Client: The target is a DUF6922 domain-containing protein from the Patescibacteria group: MQQKKIPQKLQSVLWSSGVRKLNSERDKNYIIHQILSYGGLDEILWLFEKYGASQIIKTFTTTAFKDYRKARFYFVKNILLNLEDRDMSELLYVKNIPRDIRP

The starting nanobody, numbered sequentially along its chain, is: EVQLLESGGGEVQPGGSLRLSCAASGFPFGFYGMHWYRQAPGKQREWVSVIFMSSLTFYASSVKGRFTISRDNAKNTLYLQMSSLRAEDTAVYYCAKRSVDDDDLGFSMYWGQGTLVTVKP

The two are predicted to dock like this:
């Protein structure tokens, strides 16, 4: 028995565009980074099944995107993608690195 | 065609153990995450566990620490080792996989026929 579904939270993770305007191949780097940064388990599972681990790793490692929370970045790097001590600059990925600009 | 066949269900006493198997065919098994779901009488089907193709695993809170999902890609087989079984674990257990649509952001679910697990008082 088959049932077509769209992950219910996909729209909430891909807020910069409506889901119906996205194309899975044209927009894959955006989709991958948004789901890696903000997606729940359901969206992450969809991501791996849609693109495969090789494409996700390629996008994550070769097309940096500065929108991750620090803990999330390391969860993705070390747990989801098993990229042990791969030399990656946290500064290229992590948003909200502590910096006090107050006078 | 995708085929998923569960086995290993049966009756067991509280605190007992069972090992469920799911024989898979009709798709490249090693490229997909595999899921266990269950459905108790009169209830909606609920997610139990998933194992990624990388062998990373996740569990519903109600079974975490008692159930272990595993896979053998050489045998195209998914397993669920159930321990410390309780009455509330009584259900039909289903093996499942998703297939994503290449032209869309949707997916389809493929289900097995299910195997009944009954935990007797």
């Amino acid at each position: 028995m088959q049932q077509k579904k769209i992950p219910q939270k996909l729209q909430s993770v891909l807020w910069s565009s409506g889901v119906r305007k996205l194309n899975s191949e044209r927009d894959k780097n955006y989709i991958i980074h948004q789901i890696l940064s903000y997606g729940g388990l359901d969206e992450i599972l969809w991501l791996f099944e849609k693109y495969g681990a090789s494409q996700i790793i390629k996008t994550f490692t070769t097309t940096a995107f500065k929108d991750y929370r620090k803990a999330r970045f390391y969860f993705v790097k070390n747990i989801l993608l098993n990229l042990e001590d791969r030399d990656m600059s946290e500064l290229l990925y992590v948003k909200n690195i502590p910096r006090d600009i107050r006078p | 065609e995708v085929q998923l066949l569960e086995s290993g269900g049966g009756e067991v006493q509280p605190g007992g153990s069972l090992r469920l198997s799911c024989a898979a065919s009709g798709f490249p098994f090693g490229f997909y995450g595999m899921h266990w779901y269950r459905q108790a009488p009169g209830k909606q089907r609920e997610w139990v566990s998933v194992i990624f193709m990388s062998s990373l695993t996740f569990y519903a809170s109600s079974v975490k620490g008692r159930f272990t999902i595993s896979r053998d890609n050489a045998k195209n087989t998914l397993y669920l080792q159930m321990s410390s079984l309780r009455a509330e674990d009584t259900a039909v257990y289903y093996c499942a996989k998703r297939s994503v649509d290449d032209d869309d952001l949707g997916f389809s679910m493929y289900w097995g026929q299910g195997t009944l697990v009954t935990v007797k008082p």

Consultant: All structures and effects on binding here are computed, not measured.

Client: The first trial changes binder Phe52 to Tyr. This CDR2 ring rests against target Leu41, Ile44, Leu45 and Phe48. What happens?

Consultant: Predicted affinity falls, so the starting design remains the parent. The variant has no reliable pose, but the added hydroxyl probably sits poorly in such a nonpolar patch.

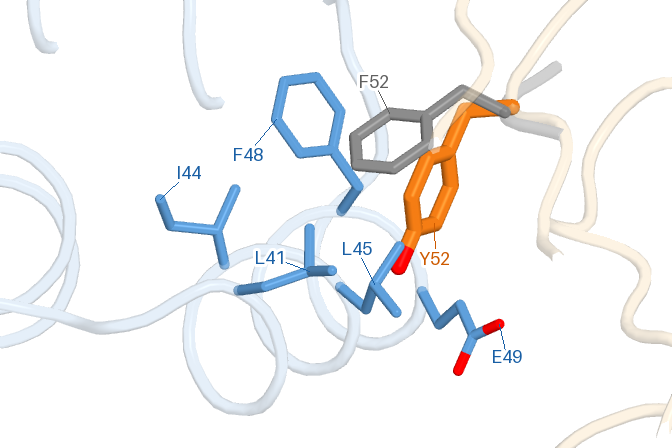
Phe52 to Tyr, overlaid on the parent's pose near target Leu41, Leu45 and Phe48, with the old side chain gray, the new one orange and target residues blue. Dashes in these pictures mark polar contacts in a single prediction; a bond that most other predictions lack is treated as absent in the text.

Client: What about Phe52 to Tyr together with Leu56 to Pro? Leu56, also in CDR2, touches target Ile79 and Leu80.

Consultant: The pair is disfavored by the calculation, and its placement is uncertain. The hydroxyl may again be responsible; proline's own effect cannot be separated.

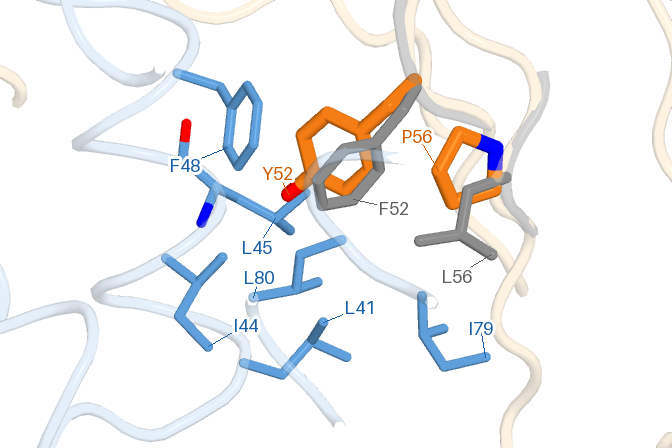
Phe52 to Tyr and Leu56 to Pro, overlaid on the parent's pose near target Phe48, Ile79 and Leu80.

Client: In CDR3, Tyr110 lies against target Gln2 and hydrogen-bonds to it. How does Tyr110 to Ala fare?

Consultant: Predicted affinity falls. No dependable pose emerges, though losing both ring and hydroxyl plausibly removes that attachment.

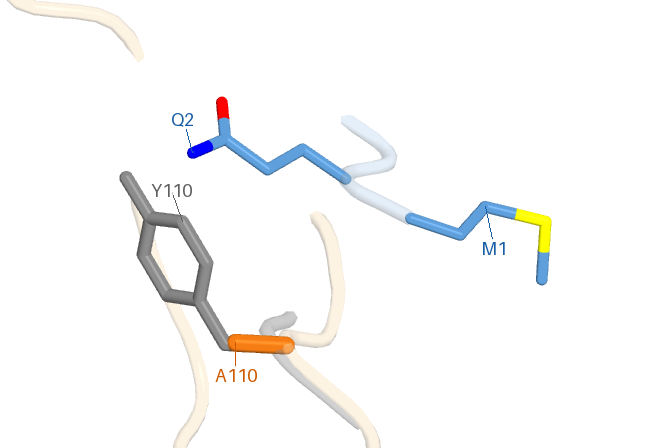
Tyr110 to Ala, overlaid on the parent's pose beside target Met1 and Gln2.

Client: And Gly33 to Thr in CDR1? The glycine only grazes target Glu49.

Consultant: Predicted affinity rises sharply, and this becomes the parent. Thr33 meets target Leu45 and Phe48 and hydrogen-bonds to Glu49, so its methyl and hydroxyl seem to suit a helix where nonpolar and charged surfaces adjoin. The pose also shifts: binder Phe31 gains contact with target Ala53 and Ser54, including a backbone hydrogen bond, while binder Arg98 loses its bonds to target Asp42.

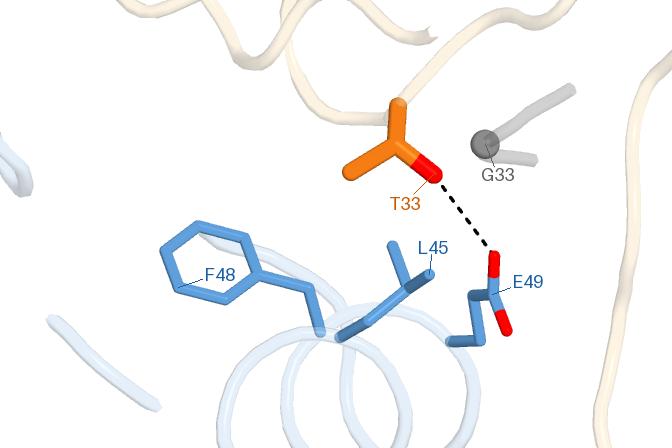
Gly33 to Thr, with target Leu45, Phe48 and Glu49.

Client: In this parent, CDR1's His35 hydrogen-bonds to target Glu49. What does His35 to Lys do?

Consultant: It is strongly disfavored by the calculation, with no trustworthy pose. A positive charge near glutamate looks attractive, but the long, flexible lysine may not fit where the compact ring does.

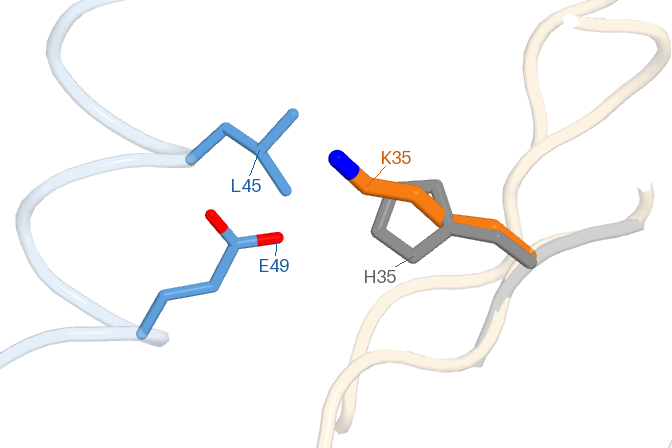
His35 to Lys, overlaid on the parent's pose near target Leu45 and Glu49.

Client: Next is Leu105 to Phe in CDR3, where the leucine leans on target Pro7.

Consultant: Predicted affinity falls. The ring still touches Pro7, but binder Thr33 loses its hydrogen bond to target Glu49. Perhaps the extra bulk disturbs the fit elsewhere.

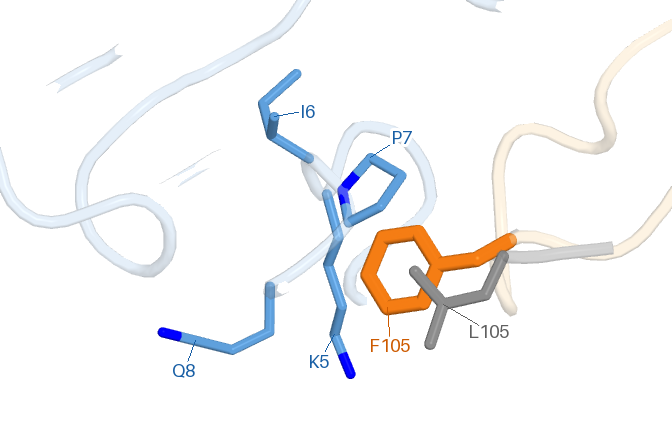
Leu105 to Phe, with target Lys5, Ile6, Pro7 and Gln8.

Client: What of Met53 to Leu with Arg98 to Ser? Met53 in CDR2 contacts target Phe48, Ala53, Ile57 and Leu81; Arg98 in CDR3 now forms a salt bridge with target Glu49.

Consultant: Predicted affinity falls steeply, and the variant cannot be placed with confidence. Losing the salt bridge is a plausible cause, though either substitution could contribute.

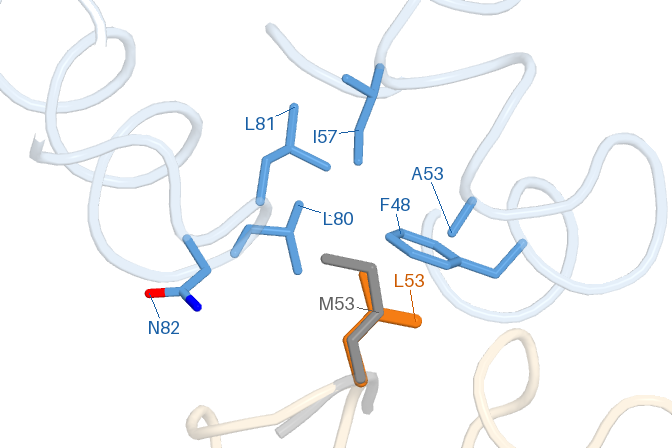
Met53 to Leu, with target Phe48, Ala53, Ile57 and Leu81.

Client: Then Ser54 to Gly with Arg98 to Ala? The CDR2 serine just brushes target Asn82, and the arginine pairs with target Glu49.

Consultant: The calculation strongly disfavors this too, leaving the pose unresolved. Both pairs remove Arg98, which casts suspicion on that loss without isolating it.

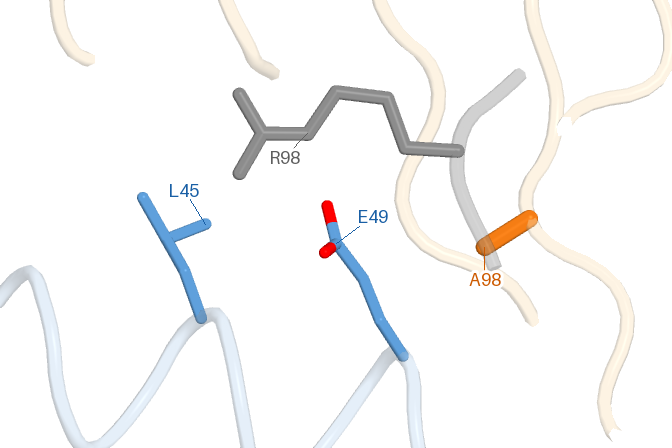
Arg98 to Ala, with target Leu45 and Glu49.

Client: How about Phe58 to Ile with Asp103 to Gln? Phe58 in CDR2 covers target Leu41, while Asp103 in CDR3 hardly reaches target Lys5.

Consultant: There is a large fall in predicted affinity. Without a reliable pose the cause is open, but isoleucine may cover Leu41 less well, and losing a negative charge near target lysines could also matter.

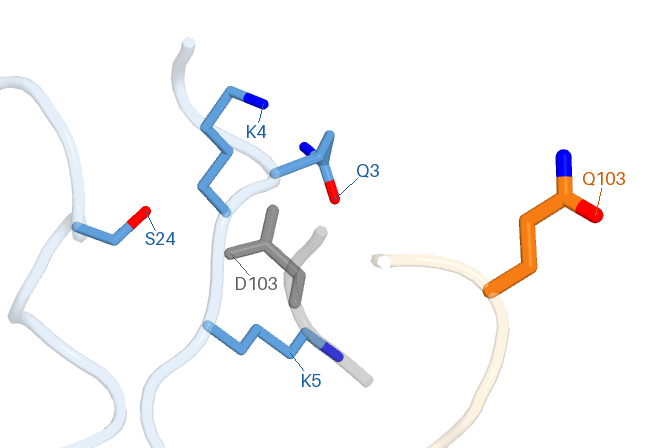
Asp103 to Gln, overlaid on the parent's pose near target Lys4, Lys5 and Ser24.

Client: The next trial combines Met53 to Pro with Phe107 to Val. Met53 sits among target Phe48, Ala53, Ile57 and Leu81, and CDR3's Phe107 touches target Glu49.

Consultant: This pair is favored by the calculation and is carried forward. Pro53 keeps target Phe48 and Ala53, while Val107 has no steady partner. Binder Ser54 now hydrogen-bonds to the backbone of target Ile79 and Leu80, and binder Leu56 reaches target Phe75, although binder Thr33 and His35 lose their hydrogen bonds to target Glu49. Proline may hold CDR2 in a useful shape, but neither substitution is tested alone.

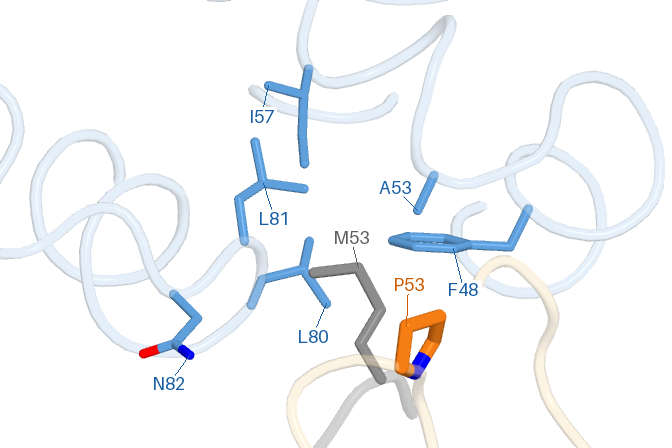
Met53 to Pro, with target Phe48, Ala53, Ile57 and Leu81.

Client: What follows from Phe31 to Glu with Ser99 to Thr? Phe31 in CDR1 lies on target Ala53 and Ser54, with a backbone hydrogen bond to the former; Ser99 in CDR3 skims target Glu49.

Consultant: Predicted affinity rises, giving a new parent. Glu31 keeps that bond and adds hydrogen bonds to the backbone of both target residues and to the serine's side chain. Thr99 remains marginal, while binder Tyr32 and Leu105 gain contact with target Glu49 and Trp46, respectively. A carboxylate often suits the exposed amides at a helix's start, which could explain the gain, though Thr99 may contribute.

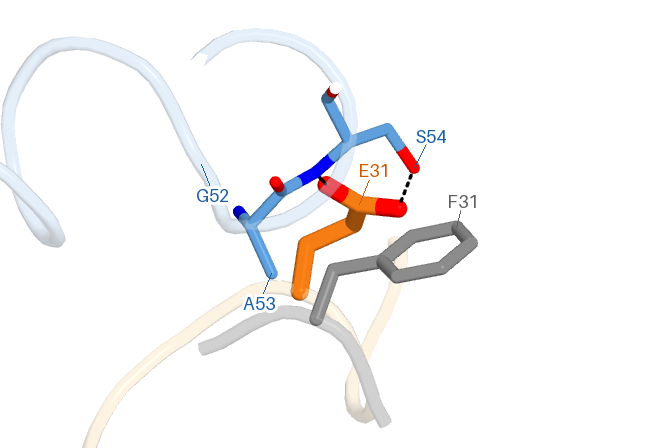
Phe31 to Glu, with target Gly52, Ala53 and Ser54.

Client: And Asp101 to Asn with Gly106 to Glu, both in CDR3? Asp101 has no lasting target contact, and Gly106 scarcely meets target Lys5.

Consultant: Predicted affinity is about unchanged, so the parent stays. Neither new side chain engages the target steadily, which probably explains the tolerance.

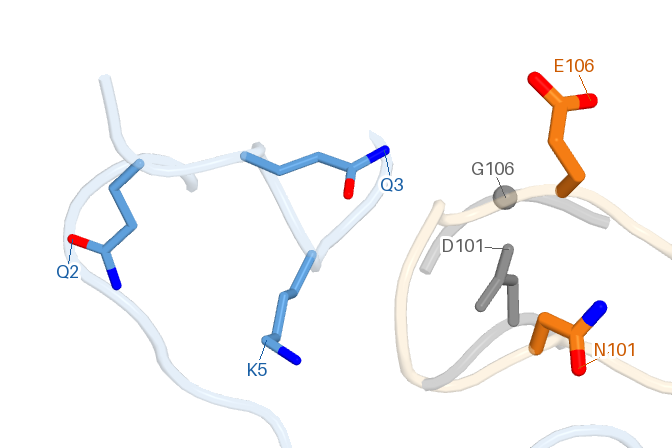
Asp101 to Asn and Gly106 to Glu, with target Gln2, Gln3 and Lys5.

Client: What about Leu105 to Ile with Gly106 to Thr? Beside that glycine, Leu105 now contacts target Ile6, Ser24, Trp46 and Lys50, and its backbone hydrogen-bonds to Trp46.

Consultant: The calculation has no clear preference, and the parent is kept. Ile105 only grazes target Lys5 and Pro7, and Thr106 makes no stable contact. Binder Asp104 gains hydrogen bonds to target Ser24 and Trp46 and replaces binder Asp102 in a salt bridge with target Lys50, so the loop appears to compensate.

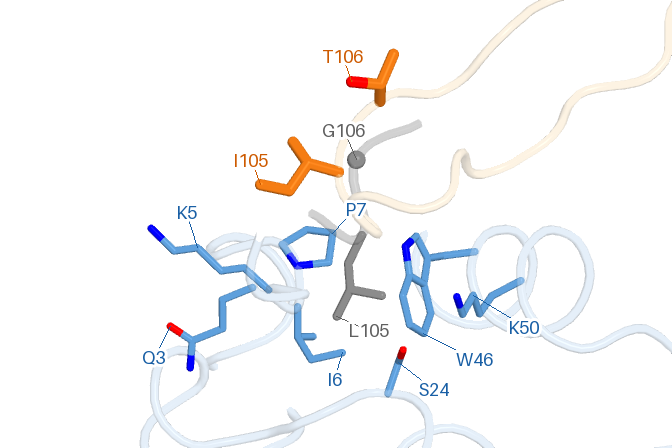
Leu105 to Ile and Gly106 to Thr, with target Lys5, Pro7, Ser24, Trp46 and Lys50.

Client: Next come Ser54 to Met and Val100 to Ile. The binder's serine bonds to the backbone of target Ile79 and Leu80; Val100 in CDR3 rests on target Trp46, Glu49 and Lys50.

Consultant: Predicted affinity holds roughly level, and neither is adopted. Met54 trades the hydrogen bonds for packing against target Ala53, Leu81 and Asn82, while Ile100 retains Trp46 and Glu49. The new packing may offset the lost polar contacts.

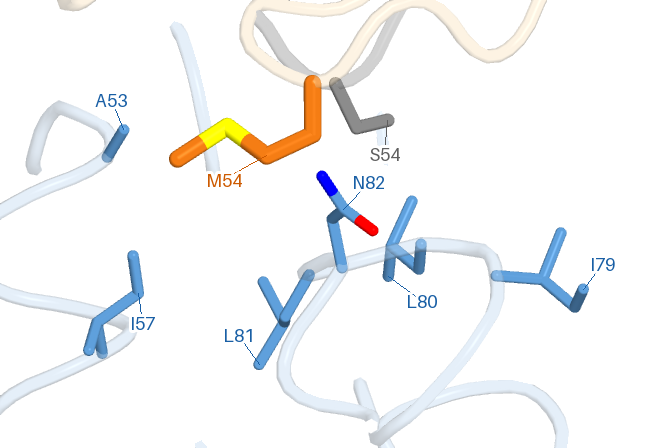
Ser54 to Met, with target Ala53, Ile79, Leu80, Leu81 and Asn82.

Client: How does Arg98 to Phe fare alone? In this parent, the arginine simply lies against target Glu49.

Consultant: It is heavily disfavored by the calculation. Phe98 still touches Glu49, but CDR3 contacts rearrange, and binder Leu105 loses target Trp46. A similar rearrangement is tolerated in the Ile105 variant, so the contacts do not fully explain this. Taken with the serine and alanine variants, it suggests that arginine's positive charge matters near Glu49.

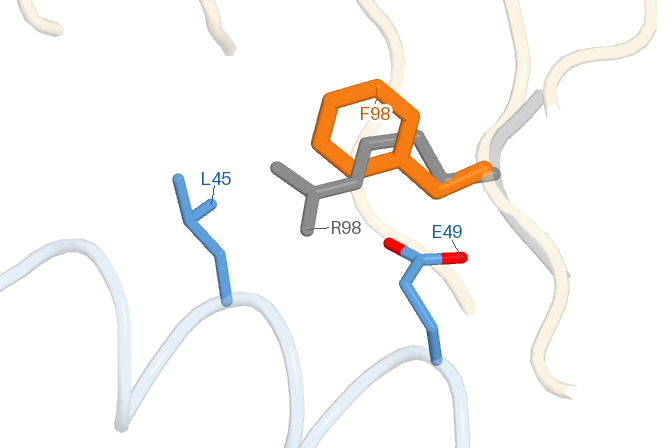
Arg98 to Phe, with target Leu45 and Glu49.

Client: And Lys97 to His with Val100 to Thr? In CDR3, Lys97 barely reaches target Glu49, while Val100 contacts target Trp46, Glu49 and Lys50.

Consultant: Predicted affinity hardly moves, and the parent stands. His97 has no steady contact. Thr100 keeps valine's partners, probably because their shapes are similar, and adds a backbone hydrogen bond with Glu49. Contacts lost by binder Tyr32 and Asp102 may cancel any gain.

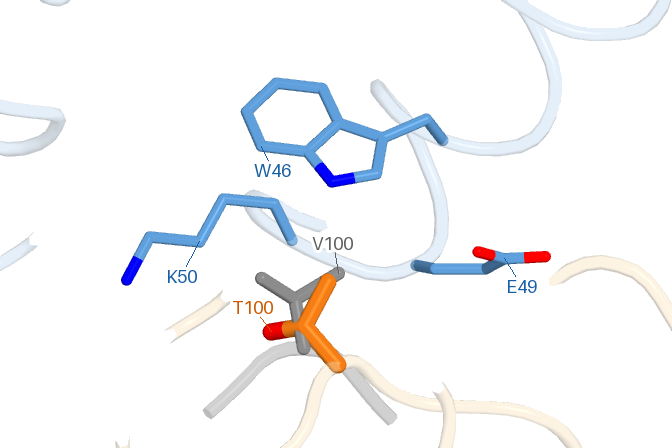
Val100 to Thr, with target Trp46, Glu49 and Lys50.

Client: Which design ranks highest overall?

Consultant: The one carrying Phe31 to Glu, Gly33 to Thr, Met53 to Pro, Ser99 to Thr and Phe107 to Val. Its predicted affinity is far above the start's, and its interface is confidently modelled. Its sequence is: EVQLLESGGGEVQPGGSLRLSCAASGFPFGEYTMHWYRQAPGKQREWVSVIFPSSLTFYASSVKGRFTISRDNAKNTLYLQMSSLRAEDTAVYYCAKRTVDDDDLGVSMYWGQGTLVTVKP

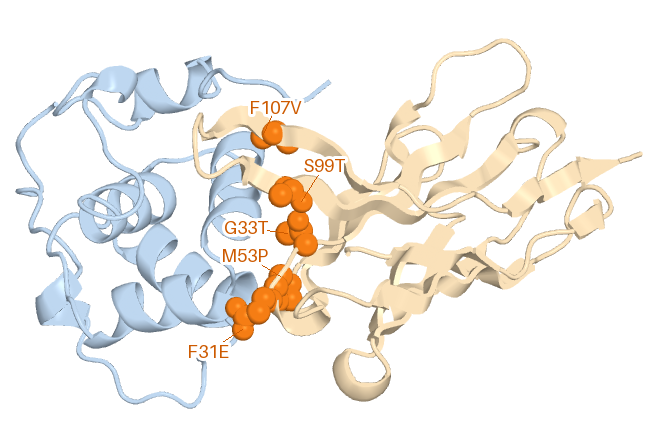
The whole final complex, with the target pale blue, the binder pale orange and side chains that differ from the start as orange spheres.

Client: What does this target want from a binder?

Consultant: The predictions favor nonpolar cover for the target's helical patch around Leu41, Leu45, Phe48 and Ile79, supplied by binder Phe52, Pro53, Leu56 and Phe58. At its edge they favor a small side chain that both packs and hydrogen-bonds: binder Thr33, the only gain traced to a single substitution.

Around that core, the favored design places binder Glu31 at the helix starting with target Ala53, and binder Arg98 beside target Glu49. Binder Val100 and Leu105 cover target Trp46, and a CDR3 aspartate pairs with target Lys50. In the combinations tried, binder position 54 accepts serine or methionine, and position 100 accepts the beta-branched valine, isoleucine or threonine.

In the binder, the predictions argue against a hydroxyl on ring 52, lysine at 35, phenylalanine at 105 and replacing Arg98. They also support keeping Tyr110, at least in the starting pose, and, less certainly, Phe58.